# Design review: a minibinder against phosphinothricin N-acetyltransferase

The surface that the binder covers on phosphinothricin N-acetyltransferase centres on a short helical stretch. Glutamates and an arginine make one end of it charged, while proline, tryptophan and leucine make the other largely nonpolar. A neighbouring strand and loop extend the site. The binder is a helical miniprotein of 85 residues.

Target sequence: MPGTAEVQVRPGVEEDLKPLTDLYNHYVRETPITFDTEPFTPEERRPWLLSHPEDGPYRLRVATDAESQEILGYATSSPYRAKPAYATSVETTVYVAPGAGGRGIGSLLYASLFDALAAEDLHRAYAGIAQPNEASARLHARFGFRHVGTYREVGRKFGRYWDVAWYERPL

Starting binder sequence: SYKEFGEGIYIAYLFILKMDEEQQLIYVPPFIKYLKKQIKKYKEILKSGKLSKKDEKEAKKIIKMAKAQLKFLEPLKKWLEENSQ

The predicted pose of the binder on its target:
Amino acid sequence: MPGTAEVQVRPGVEEDLKPLTDLYNHYVRETPITFDTEPFTPEERRPWLLSHPEDGPYRLRVATDAESQEILGYATSSPYRAKPAYATSVETTVYVAPGAGGRGIGSLLYASLFDALAAEDLHRAYAGIAQPNEASARLHARFGFRHVGTYREVGRKFGRYWDVAWYERPL
Amino acid sequence: SYKEFGEGIYIAYLFILKMDEEQQLIYVPPFIKYLKKQIKKYKEILKSGKLSKKDEKEAKKIIKMAKAQLKFLEPLKKWLEENSQ
């Protein structure tokens, strides 16, 4: 079955630090999808990686090509906000590797992530999506998110202002 | 190498120190756990007696640096938790 490479989804591990940093840095440099403006070294991202242990409400799921072991994308749950009253709310994110689009990677990642979160003491998930991004909107709708509101021109990057649409779903 | 590893955890530490309080609440606790794990790991490696003198020196530097980082981070974690209420 050449050309129909199987996609596997697994927990993120320490060895993923560099390739996940490289993937994120592509979005930092090339897109408004993240509002970080400067690329990171892998070691600067180590605290981020360590904040997603194997168990608990803060997870990291990684999609790989089964044949090549190339990272095709990742998804996370993270604290929505730090104060204790927010502990049952997570923010979710998903990043698909450039060139891996159209293979359903985002859906596989979110399916795996929400399956992992099902037993956790969580109540709501939130996602902020820089606009325009129809593919992300479709993915989030597919996974039961609904639009809450759009923050107009909330970020500036590449010399222009960008909207962020916020979505929510029950957990 | 051990030298490169030590440099990497120092870079991560400095990055945490630049974070605001909300980020530090998220990132400091798991980094403390990581540092404690590394100290334990490197103490066991040193007890094995298998290292060259050069590597032994670098491993001892890692332990000393991680302990110094914990001396700062553990009180910081307590302060952050007390001031998040």

In the starting model, the binder's first helix sets Ile11 against target Glu43, Ala12 and Ile16 against target Pro47, and Phe15 against target Phe40 and Glu44. From its second helix, Tyr27, Pro30, Phe31 and Tyr34 line the target between Arg46 and Ser51, while Glu22, Leu25 and Ile26 reach target Arg81, Ala82 and Pro79, respectively.

All structures and changes in binding described here are a computational model's predictions, not experimental observations. Each trial is compared with the parent, meaning the best design up to that point.

Trial 1. With tryptophan in place of Ile26, in the binder's second helix, the design outperforms the parent in silico. Isoleucine rests only on target Pro79, whereas tryptophan keeps that contact and also reaches target Ser51, His52, Tyr58 and Ser78. Elsewhere, binder Tyr34 gains packing against target Glu14, and binder Leu25 leaves target Ala82. The broad indole ring probably covers surface between the target's helix and strand that a shorter, branched side chain cannot span. Trp26 is carried forward.

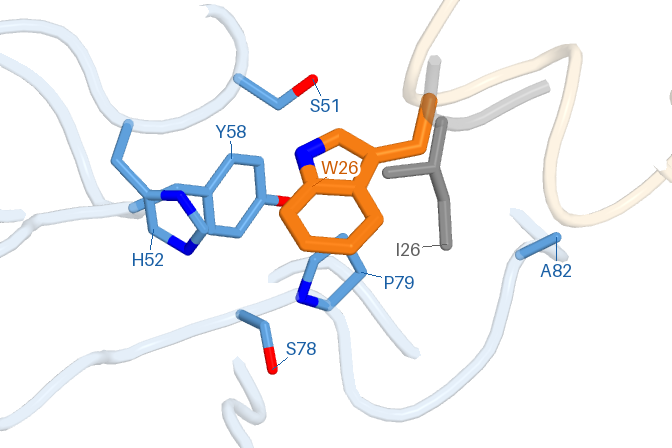
Tryptophan in place of binder Ile26 near target Ser51, His52, Tyr58 and Pro79, with the old side chain gray, the new one orange and target residues blue. Only one of the repeated predictions is pictured each time, with dashes for its possible hydrogen bonds; the discussion ignores those that don't recur across predictions.

Trial 2. Serine in place of Tyr27 and leucine in place of Tyr34, both in the second helix, give a design that is far inferior by the score. In the parent, Tyr27 lies against target Pro47, Trp48 and Ser51, and Tyr34 hydrogen bonds to target Glu14 and Arg46 while touching Leu50. The variant cannot be placed reliably on the target, so its contacts are unknown. Serine gives up a ring's packing surface and leucine has no hydroxyl, so either loss could be responsible. Both tyrosines stay.

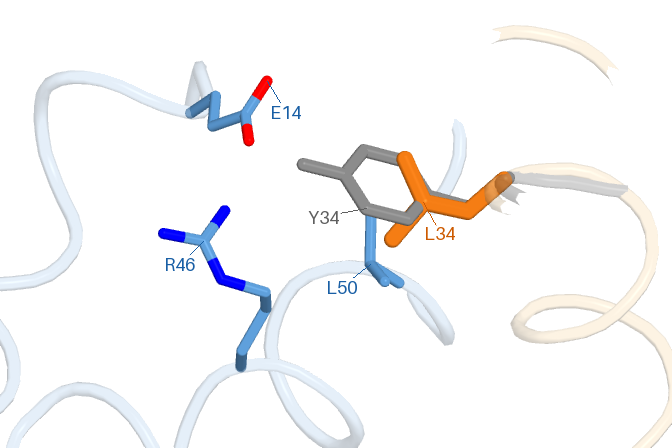
Leucine in place of binder Tyr34, overlaid on the parent's pose beside target Glu14, Arg46 and Leu50.

Trial 3. Glutamine in place of Trp26 underperforms in silico by a wide margin. Of the target surface that the indole covers, glutamine retains only Pro79, and binder Tyr34 also stops packing against target Glu14. Since isoleucine and glutamine both fall short of tryptophan, this position appears to benefit from a large, flat side chain. The parent keeps Trp26.

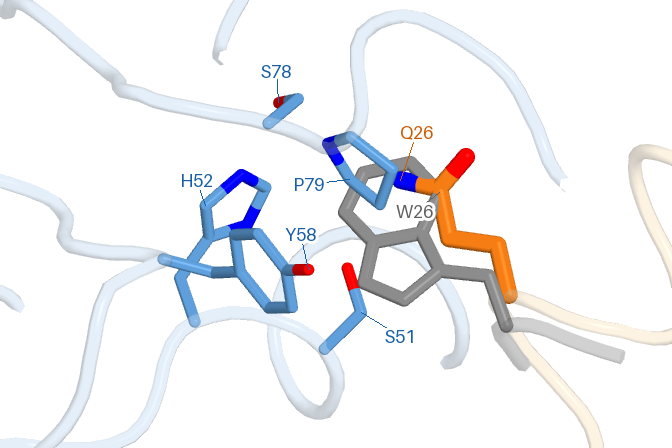
Glutamine in place of binder Trp26, with target Ser51, His52, Tyr58, Ser78 and Pro79.

Trial 4. This trial combines histidine in place of Ile9, in the first helix, with glutamine in place of Tyr34, and is much inferior by the score. Ile9 only grazes target Glu43 and Arg46, and histidine settles against Arg46. Gln34 still meets target Leu50 but lacks tyrosine's hydrogen bonds and packing with Glu14 and Arg46. Binder Trp26 also loses target Tyr58. The losses at position 34 are a plausible cause, although the substitutions are not tested separately. Neither is kept.

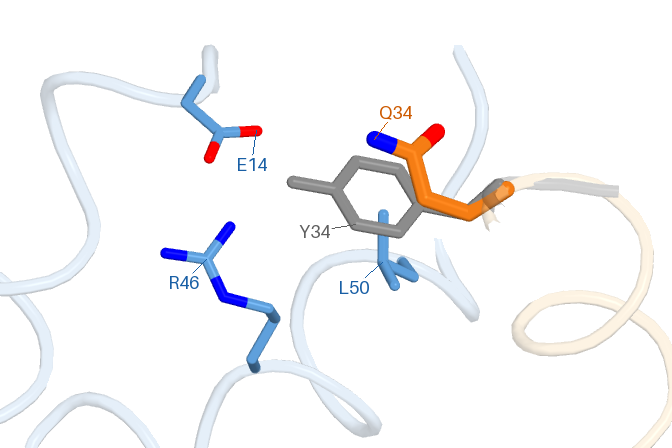
Glutamine in place of binder Tyr34, with target Glu14, Arg46 and Leu50.

Trial 5. A variant with isoleucine in place of Pro30 and histidine in place of Phe31 greatly underperforms in silico. In the parent, these second-helix neighbours both press on target Leu50, and Pro30 also meets Ser51. The model finds no dependable arrangement for the new complex. Replacing proline may alter the shape of the helix, and histidine may be too polar a partner for leucine, but these effects cannot be told apart. The parent is unchanged.

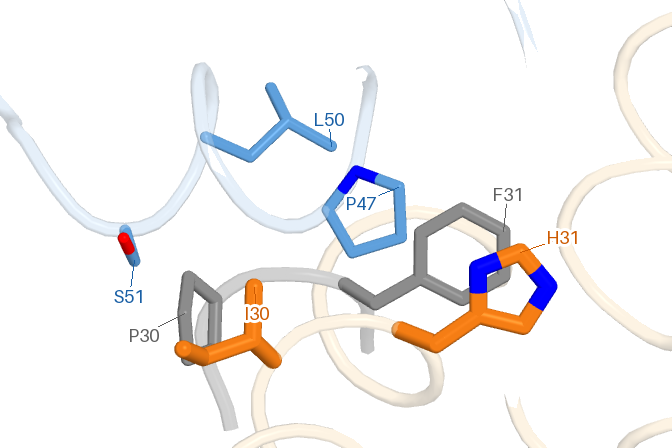
Isoleucine and histidine in place of binder Pro30 and Phe31, with target Pro47, Leu50 and Ser51.

Trial 6. Tyrosine in place of Phe15, in the first helix, is about level with the parent by the score. Either ring lies against target Phe40 and Glu44, and the added hydroxyl makes no new hydrogen bond to the target. It seems to be tolerated without contributing much, and Phe15 remains in the parent.

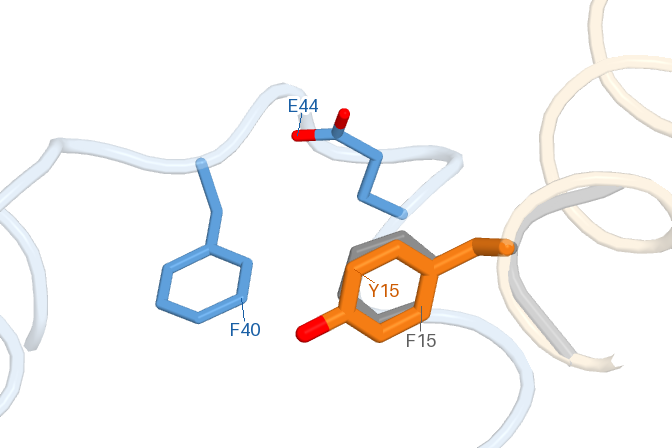
Tyrosine in place of binder Phe15, with target Phe40 and Glu44.

Trial 7. The first helix receives arginine in place of Gly8, tyrosine in place of Ala12 and alanine in place of Phe15, and the result is far inferior by the score. In the parent, Gly8 brushes target Glu43, Ala12 sits on target Pro47, and Phe15 covers target Phe40 and Glu44. No trustworthy binding geometry emerges for the variant. Bulky residues at positions 8 and 12 could crowd a close approach between the proteins, while alanine at 15 removes an aromatic surface. All three substitutions are dropped.

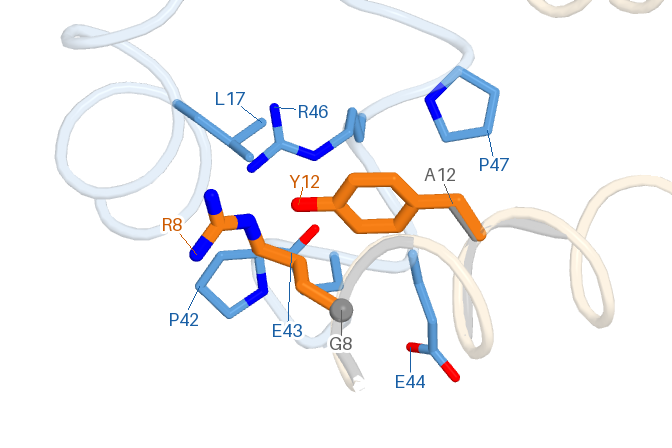
Tyrosine in place of binder Ala12 and arginine in place of Gly8, overlaid on the parent's pose near target Glu43, Glu44, Arg46 and Pro47.

Trial 8. Serine in place of Ala12 outperforms the parent in silico. It preserves alanine's contact with target Pro47, hydrogen bonds to the backbone of target Glu43, and both packs against and hydrogen bonds to target Arg46. That arginine also gains a hydrogen bond to the backbone of binder Gly8 and gives up the one to binder Tyr34. A small hydroxyl probably suits this spot because it engages nearby polar groups while adding little bulk. Ser12 joins the parent.

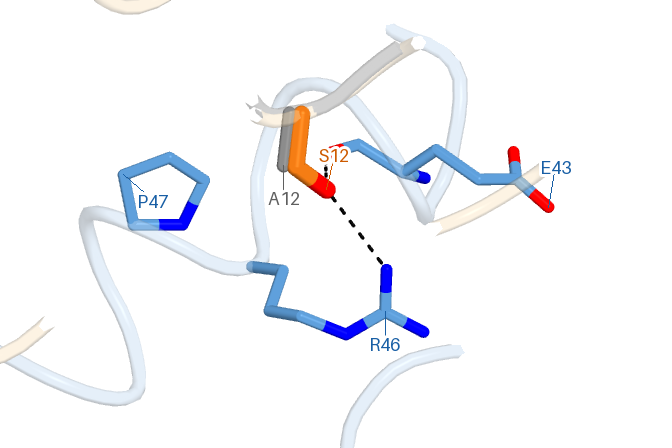
Serine in place of binder Ala12, with target Glu43, Arg46 and Pro47.

Trial 9. With glutamate in place of both Ile9 and Tyr27, the design underperforms severely in silico. In this parent, Ile9 leans on target Arg46, and Tyr27 covers target Pro47, Trp48 and Ser51. The variant's position on the target is too uncertain to assign contacts. Burying a carboxylate against proline and tryptophan is likely to be costly, though the charge at position 9, near target Glu43, may also matter. Neither glutamate is retained.

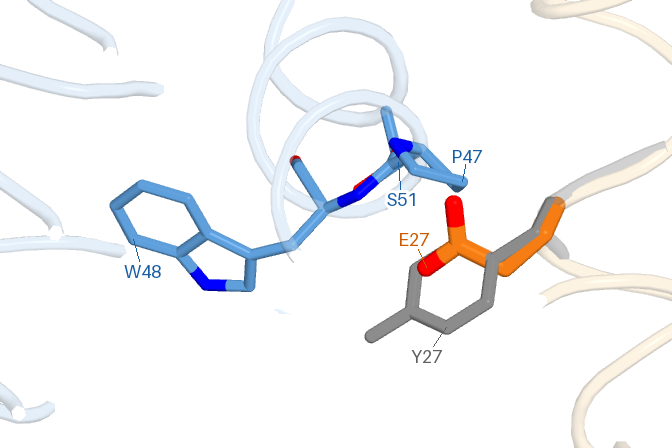
Glutamate in place of binder Tyr27, overlaid on the parent's pose beside target Pro47, Trp48 and Ser51.

Trial 10. Glutamine in place of Phe31 is far inferior by the score. Phenylalanine rests on target Leu50, and this substitution alone leaves the model without a convincing complex. Together with the histidine variant in trial 5, the result suggests that position 31 needs nonpolar bulk, whether to cover Leu50 or to support the binder's own fold. Phe31 stays.

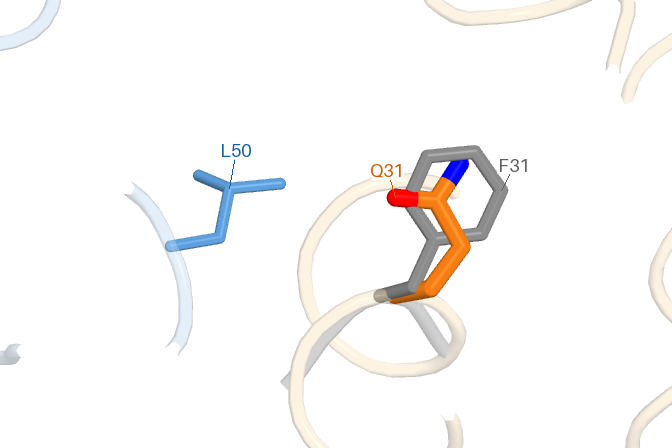
Glutamine in place of binder Phe31, overlaid on the parent's pose next to target Leu50.

Trial 11. Serine in place of Gly8, together with tyrosine in place of Phe15, is superior by the score. Ser8 keeps the backbone hydrogen bond to target Arg46, adds hydrogen bonds to target Glu43 and Arg46, and packs against Glu43. Tyr15 holds target Glu44 but not Phe40, and binder Ser12 loses target Pro47. The new hydrogen bonds and the neutral result of trial 6 point toward Ser8, but that trial has a different parent, so the gain belongs to the pair. Both are carried forward.

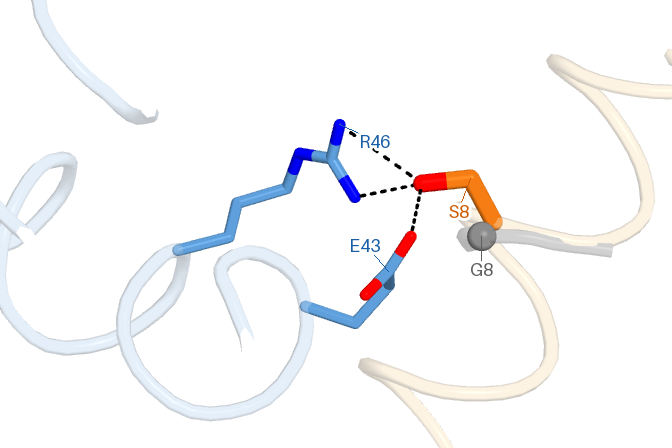
Serine in place of binder Gly8, with target Glu43 and Arg46.

Trial 12. Asparagine in place of Tyr10 in the first helix, with valine in place of Ile62 and leucine in place of Ala66 in the third, outperforms the parent in silico. None of these positions touches the target consistently, before or after. Binder Ser8 loses its packing against target Glu43, as does binder Tyr34 against target Arg46, so the contacts do not explain the gain. Altered packing within the binder is one possibility. All three enter the parent.

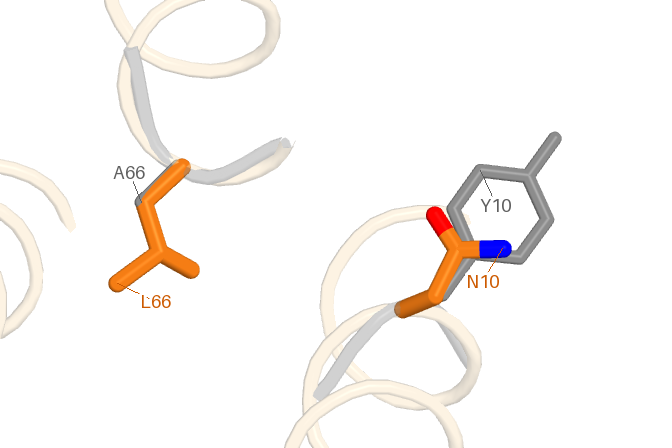
Asparagine in place of binder Tyr10 and leucine in place of Ala66, with no target residue near enough to draw.

Trial 13. Valine in place of Ile16, in the first helix, performs much like the parent in silico. Both side chains reach target Pro47, and binder Tyr34 regains packing against target Arg46. The smaller branched residue appears sufficient for this contact but offers no clear advantage, so Ile16 is retained.

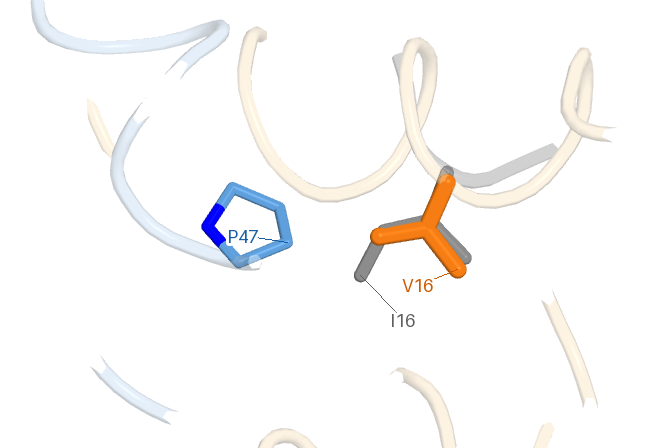
Valine in place of binder Ile16, with target Pro47.

Trial 14. Pairing tryptophan in place of Ile16 with threonine in place of Tyr27 makes the design inferior by the score. Both new residues still touch target Pro47, but Thr27 misses target Trp48 and Ser51. Binder Ile9 also leaves target Arg46, although binder Tyr15 picks up target Phe40 and binder Trp26 picks up target Ser51 and His52. Reduced coverage at position 27 may outweigh those gains, or the bulk at 16 may itself be unhelpful. The parent stands.

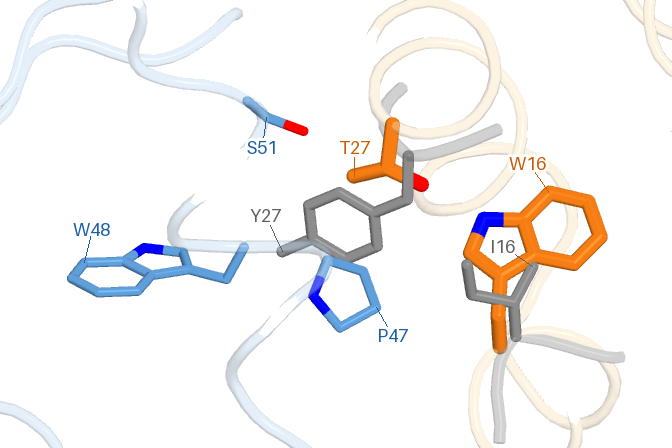
Threonine in place of binder Tyr27 and tryptophan in place of Ile16, with target Pro47, Trp48 and Ser51.

Trial 15. By the score, glutamate in place of Lys54 makes essentially no difference. Neither residue at this third-helix position has a lasting contact with the target, which may be why reversing the charge matters so little. The substitution is not adopted.

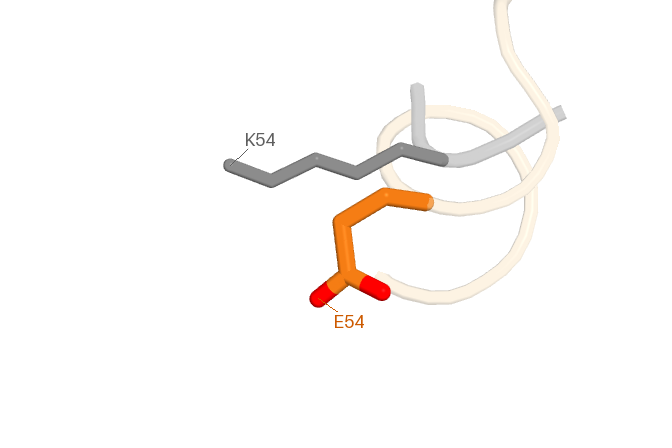
Glutamate in place of binder Lys54, with no target residue near enough to draw.

Trial 16. Lysine in place of Glu74 and phenylalanine in place of Leu76, also in the third helix, roughly match the parent in silico. Both positions remain without steady target contacts. Binder Trp26 gains packing against target Ser51, His52 and Ser78, showing that extra contacts need not improve predicted binding. Neither substitution is carried forward.

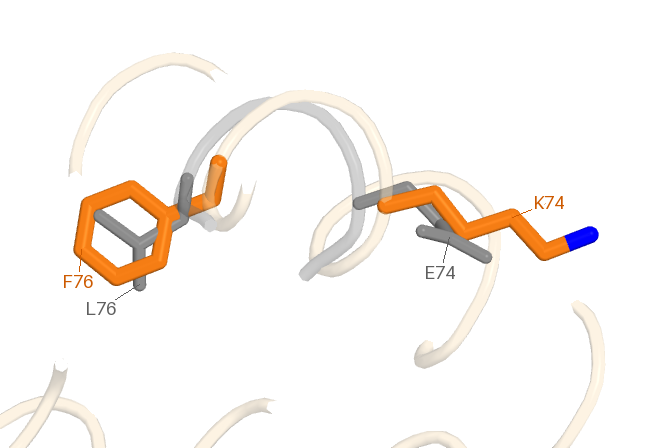
Lysine in place of binder Glu74 and phenylalanine in place of Leu76, with no target residue close enough to show.

The best design overall is the one from trial 12, which is far superior to the start by the score and has a confidently predicted interface. It differs from the start by Ser8, Asn10, Ser12, Tyr15, Trp26, Val62 and Leu66.

Final binder sequence: SYKEFGESINISYLYILKMDEEQQLWYVPPFIKYLKKQIKKYKEILKSGKLSKKDEKEAKKVIKMLKAQLKFLEPLKKWLEENSQ

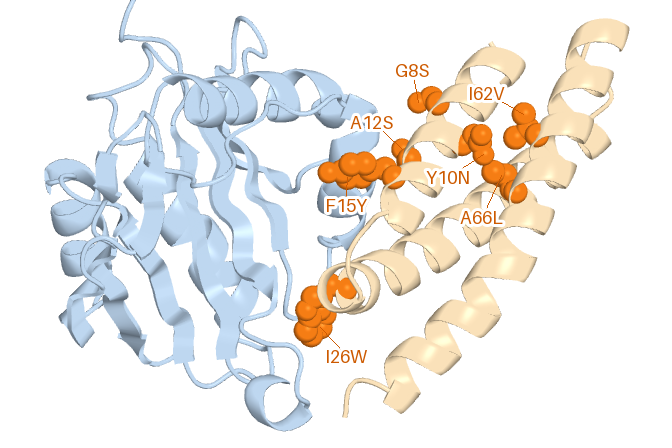
The whole final complex, with the target pale blue, the binder pale orange and the side chains that differ from the start as orange spheres.

Against this target, the predictions favor small hydrogen-bonding residues at the charged end of the site and aromatic residues over the rest. Serine at binder position 12, and probably at 8, suits target Glu43 and Arg46. Position 26 does best with tryptophan, which rests on target Pro79 and Ala82 in the final model, though its wider contacts vary. Position 31 favors nonpolar phenylalanine against target Leu50. Binder Tyr27 over target Pro47 and Trp48, Pro30 beside target Leu50, and Tyr34 bonded to target Glu14 also look worth preserving, although their evidence comes from combined substitutions.

There is room for phenylalanine or tyrosine at binder position 15 and for isoleucine or valine at 16, and substitutions away from the interface can sometimes help. The predictions argue against glutamine at 26 or 31 and, less directly, against bulky residues at 8 and 12 or giving up the tyrosines at 27 and 34.